Designing a nanobody against ribonuclease VapC

The target was ribonuclease VapC from Rhodobacterales.

Target sequence: MIILDTNVLSALRRTERAPQVARWLAAQEDAALRITSITIGEIERGIAMQERRDPQFAADLRQWIDRTMLLFGARILPFGADEARIWGRLSARLGHDGADLMIAACALSHDAVIATRNIADFAPTGARLVDPFAAVP

Starting nanobody, numbered sequentially along the chain: QVQLVESGGGLVQPRGSLRLSCAASGFTFSYVWMSWYRQAPGKEREMVSTIGAKGSLTNYSDSVKGRFTISRDNAKNTVYLHMNSLKPEDTAVYYCNASNNIDLPWGQGTQVTVSS

Modelled complex:
Amino acid sequence: MIILDTNVLSALRRTERAPQVARWLAAQEDAALRITSITIGEIERGIAMQERRDPQFAADLRQWIDRTMLLFGARILPFGADEARIWGRLSARLGHDGADLMIAACALSHDAVIATRNIADFAPTGARLVDPFAAVP
Amino acid sequence: QVQLVESGGGLVQPRGSLRLSCAASGFTFSYVWMSWYRQAPGKEREMVSTIGAKGSLTNYSDSVKGRFTISRDNAKNTVYLHMNSLKPEDTAVYYCNASNNIDLPWGQGTQVTVSS
């Protein structure tokens, strides 16, 4: 089970700009891939912020997130009570309450690997990590 | 130059079947998640089905689920839509495009007309 963080998923919108990430993703089994509800929320926040500045681009991003949600379906991991308990313990230990800790809580709850560019942000959580942006075959 | 060429549309009677094809070129097709869309006159383009890069993950909108089947052949750079039990409300221009890439140009589409 591999959880794609927001930066990895967003890079796939423009595969020509991140060919190493696209190649890495194509090497994975489709069935192993997950995203979290937290990532959906982060993308939705970004779309809402774009709506006043560039309404057409915000509409394009909304079509993209709708496609992404349909593709993943039941592979969008919820943030439930079990994840919230892990998140609370991580937050107390690490001294902050950022969205990265919520994603890490999902990964720890499922014993999943996080695919992320932000290795340093996740490393203190103890979650297993891979950086697709640094992957050269 | 990226190209997406849809084909296989036509005029069919209700409860009929069609097989749509989309030939892709100018990008690494096997890296890209693909979707089928449709646009009826006076309506917004809507997504009807999507498929992962390896073809093992598929999903459908509620309006077509159980009637349509998406598939792909990465050796031929082609995505398919098998359409069964067609209804007049399926009448639209059908397009393929990427699920995970917003920069690919749209093809001309292929017209599906289900007689009433």

All structures and effects on binding described here were computed, and none was checked by experiment.

The first trial made the change Y31D in the binder's CDR1, where Tyr31 lay against Ala22, Arg23 and Ala26 on a target helix. Predicted affinity decreased. Aspartate reached only Ala26, and the salt bridge from binder Lys54 to target Glu29 disappeared. A short, charged side chain probably could not cover the helix as the ring had.

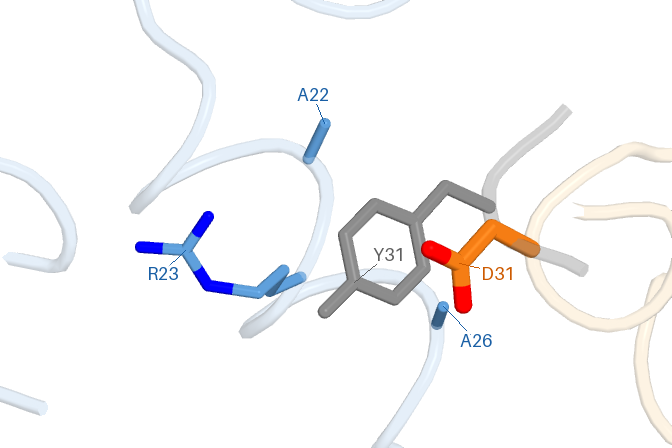
Y31D beside target Ala22, Arg23 and Ala26, with the old side chain in gray, the new one in orange and target residues in blue. The close-ups each come from a single predicted structure, whose polar contacts are dashed; the text follows the consensus of the predictions, so the two can differ.

The second trial, again from the starting design, was W33T. This CDR1 tryptophan rested on the target's Leu12, Leu71 and Phe72. The predicted effect was strongly negative. The variant could not be placed reliably on the target, which suggests that threonine was too small and polar to cover this hydrophobic patch.

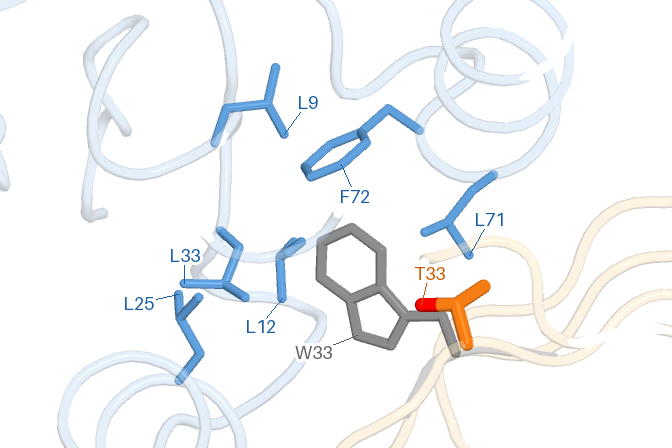
W33T with the surrounding target residues, including Leu12, Leu71 and Phe72.

Next came G52N in CDR2, where glycine only grazed target Asp30 and Leu71. The variant ranked far lower, and its position on the target was uncertain. One possible reason is that a polar amide was buried beside the leucine without suitable hydrogen-bond partners.

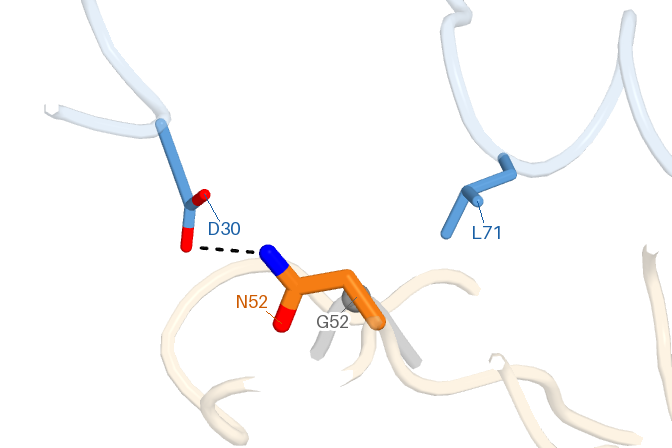
G52N near target Asp30 and Leu71.

The fourth trial, F27A, replaced a CDR1 phenylalanine that had no consistent contact with the target. Predicted affinity fell, and no dependable binding arrangement emerged. Direct contacts do not explain this, but phenylalanine here often supports the CDR1 loop from within, so its removal may have loosened the loop.

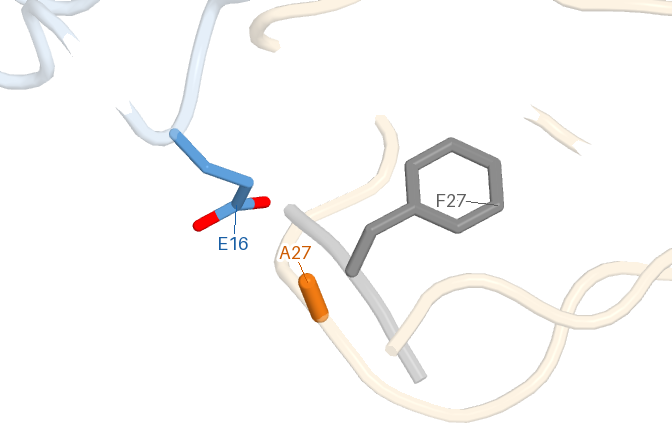
F27A laid onto the earlier design's pose, with target Glu16.

In the fifth trial, I51L altered a CDR2 residue that brushed target Leu71. The ranking was essentially unchanged. Leucine made the same marginal contact, as might be expected from exchanging similar hydrophobic side chains. The starting design remained the current lead.

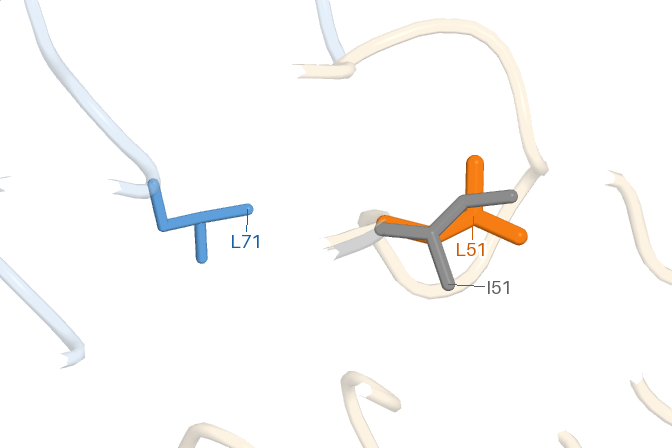
I51L next to target Leu71.

The sixth trial was D103Q in CDR3, where the aspartate formed a salt bridge with target Arg14. The predicted effect was negative, and the model no longer settled on a clear complex. Glutamine can form hydrogen bonds but carries no charge, so the lost attraction to the arginine was a likely cause.

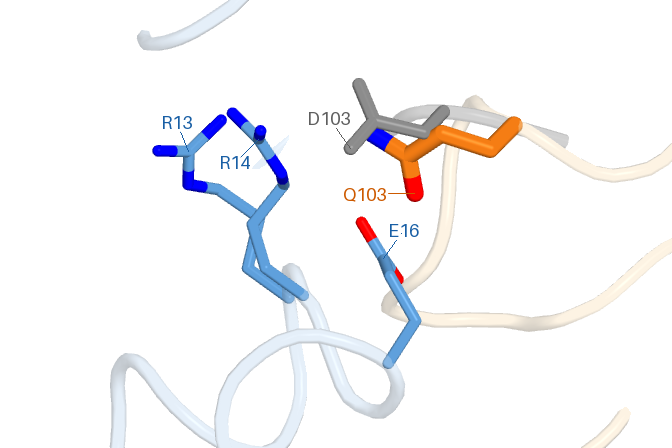
D103Q with target Arg13, Arg14 and Glu16.

The seventh trial introduced S35D at the end of CDR1, where serine made no lasting contact with the target. Predicted affinity dropped sharply, and the variant had no trustworthy placement. No lost contact accounts for this. The position usually sits among closely packed side chains on the nanobody's sheet, where a charge may have been hard to accommodate.

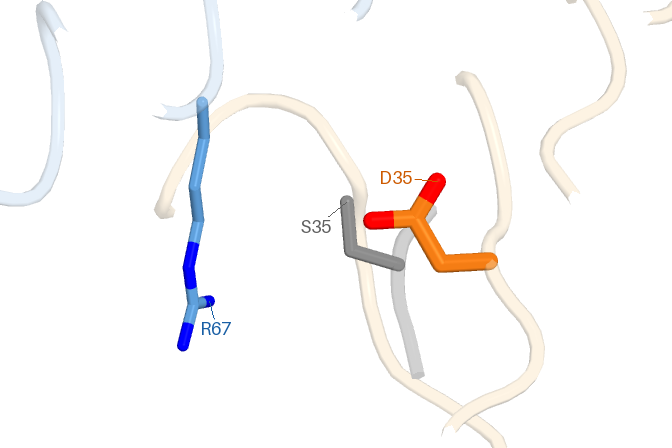
S35D and target Arg67.

The eighth trial returned to binder Trp33, the partner of target Leu12, Leu71 and Phe72, with W33L. This design ranked far lower than the current lead and could not be positioned with confidence. Since both threonine and leucine fared badly, hydrophobicity alone seemed insufficient, and the patch probably needed tryptophan's broad, flat ring.

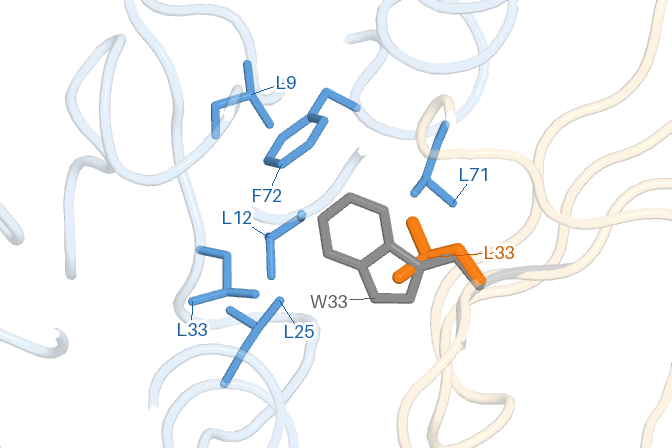
W33L laid onto the earlier design's pose, among target residues including Leu12, Leu71 and Phe72.

The ninth trial made N100D in CDR3, where the backbone of Asn100 hydrogen-bonded to the backbone of target Arg13. The predicted effect was large and negative, with the binding geometry left unresolved. Aspartate is about the size of asparagine, so charge was the likelier problem. Despite the nearby arginines, it may have been pressed against the target's hydrophobic Leu12 and Trp64.

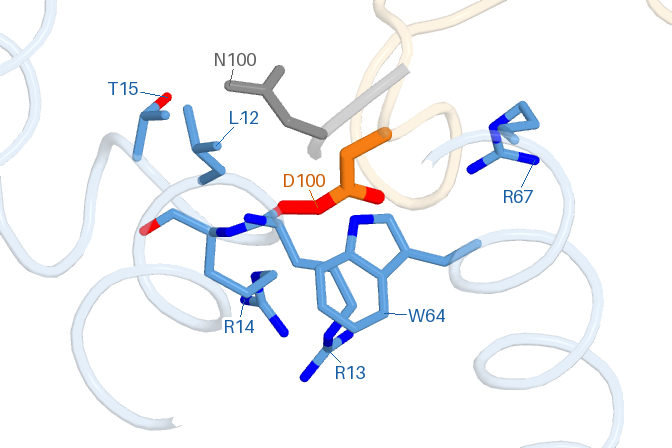
N100D amid target Leu12, Arg13, Arg14, Thr15, Trp64 and Arg67.

The tenth trial, V32Y, changed a CDR1 valine that only just reached target Thr15. Predicted affinity increased. Tyrosine rested against Thr15, and binder Asn101 gained a hydrogen bond to target Glu16. The larger side chain apparently bridged a gap that valine had left. This variant became the current lead.

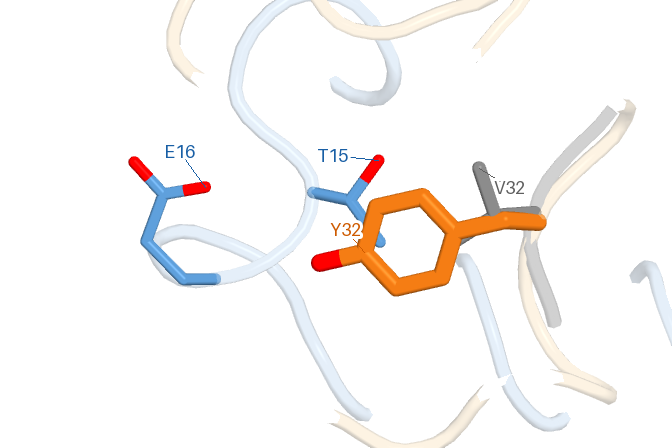
V32Y beside target Thr15 and Glu16.

The eleventh trial added A53M in CDR2, where alanine lightly touched target Ala26 and Asp30. The design ranked far higher. Methionine lay against target Leu25 and Ala26, a backbone hydrogen bond joined it to Asp30, and binder Trp33 now reached target Leu9. In CDR3, the new Asn101 bond to Glu16 was lost, as was packing of Ile102 on target Arg13 and of Asp103 on target Arg14. Filling hydrophobic space with a long, flexible side chain probably outweighed those losses. The current lead now carried V32Y and A53M.

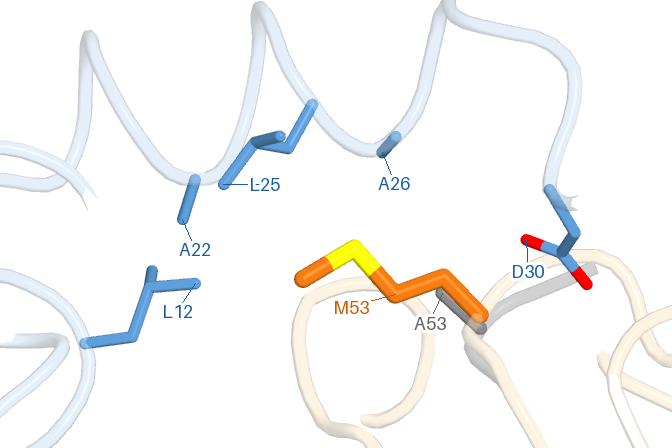
A53M among target Leu12, Ala22, Leu25, Ala26 and Asp30.

The twelfth trial was Y31F. In the current lead, Tyr31 covered target Ala22, Arg23 and Ala26 and also hydrogen-bonded to Arg23. The predicted effect was neutral. Phenylalanine kept the packing without the hydrogen bond. Together with Y31D, this suggested that the ring mattered more than the hydroxyl. Tyrosine was retained.

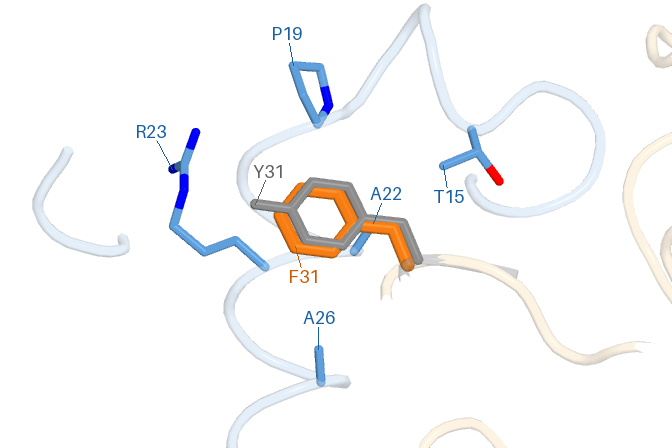
Y31F with target residues including Ala22, Arg23 and Ala26.

The thirteenth trial made N100L. By this stage, binder Asn100 leaned on target Trp64 and shared a backbone hydrogen bond with it. Predicted affinity rose. Leucine kept that bond and nestled among target Leu12, Trp64, Thr68 and Leu71. Binder Ser99 gained a backbone hydrogen bond to target Arg67, Ile102 regained Arg13, and Trp33 traded target Leu9 for Leu33. Binder Tyr37 lost a hydrogen bond to Arg67, and Lys54 lost its packing against target Ala27. A largely nonpolar pocket would explain both this result and that of aspartate. N100L joined the current lead.

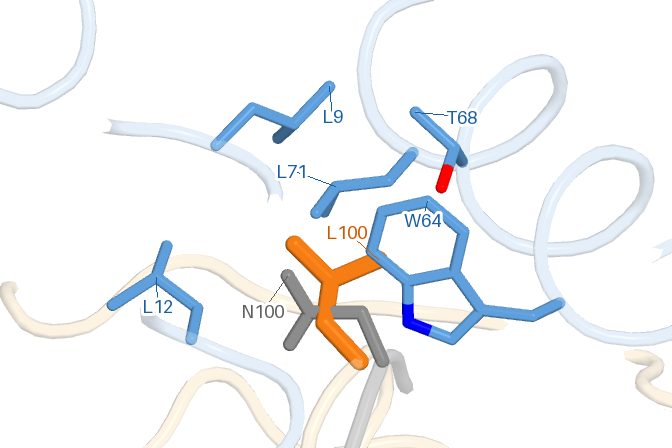
N100L among target Leu9, Leu12, Trp64, Thr68 and Leu71.

The fourteenth trial, S56N, altered a CDR2 serine linked to target Asp30 by a backbone hydrogen bond. It ranked about level with the current lead. Asparagine preserved the bond, which probably depended little on the side chain. A hydrogen bond also appeared between binder Tyr32 and target Glu16, without evident benefit. The change was not carried forward.

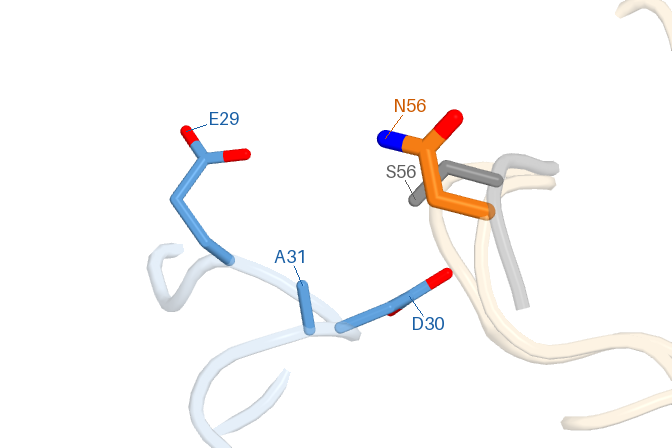
S56N near target Glu29, Asp30 and Ala31.

The fifteenth trial tested G52F, at the CDR2 glycine that now only skimmed target Asp30. The predicted effect was positive. Phenylalanine made contact with target Asp30, Leu33, Leu71 and Phe72, while binder Trp33 exchanged Leu33 for Leu25. Binder Ser56 gained a hydrogen bond to Asp30 and Ser99 met Leu71, although the backbone bonds from Met53 to Asp30 and from Ser99 to Arg67 were lost. The site evidently had room for a ring, so asparagine's earlier result more likely reflected polarity than size, though it was tested before the other changes. G52F was kept.

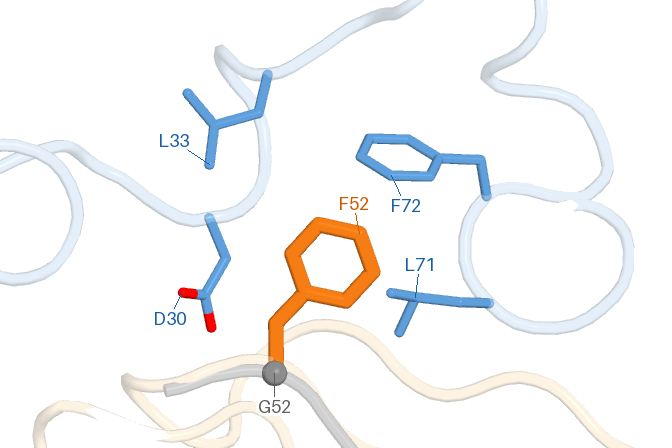
G52F with target Asp30, Leu33, Leu71 and Phe72.

The best design overall combined V32Y, G52F, A53M and N100L. It ranked far higher than the starting nanobody, and its interface was predicted with confidence.

Final sequence: QVQLVESGGGLVQPRGSLRLSCAASGFTFSYYWMSWYRQAPGKEREMVSTIFMKGSLTNYSDSVKGRFTISRDNAKNTVYLHMNSLKPEDTAVYYCNASLNIDLPWGQGTQVTVSS

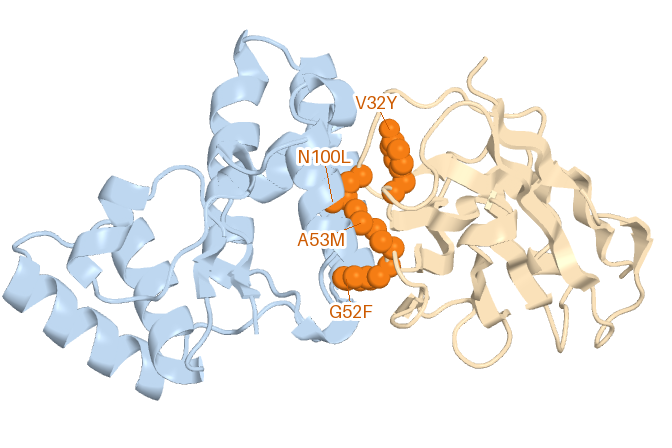
The whole final complex, with the target in pale blue, the binder in pale orange and the side chains that differ from the start as orange spheres.

Against this target, the predictions favor broad coverage of the hydrophobic surface formed by its Leu12, Leu25, Leu33, Trp64, Leu71 and Phe72. On the binder, that means tryptophan at 33, an aromatic ring at 52, a long nonpolar side chain at 53 and leucine at 100. Beside this core, they favor tyrosine or phenylalanine at 31, over the target's Ala22, Arg23 and Ala26, and tyrosine at 32, against its Thr15.

Polar contacts surround that surface in the models. A negative charge at binder position 103 is favored for pairing with target Arg14. Binder Lys54 pairs with target Glu29, and positions 54 to 56 form backbone hydrogen bonds with target Asp30, although the lysine itself was never varied. Conservative changes at 51 and 56 made little difference. The predictions argue against shrinking Trp33, removing the ring of Phe27, placing asparagine at 52, neutralizing Asp103, or introducing aspartate at 31, 35 or 100.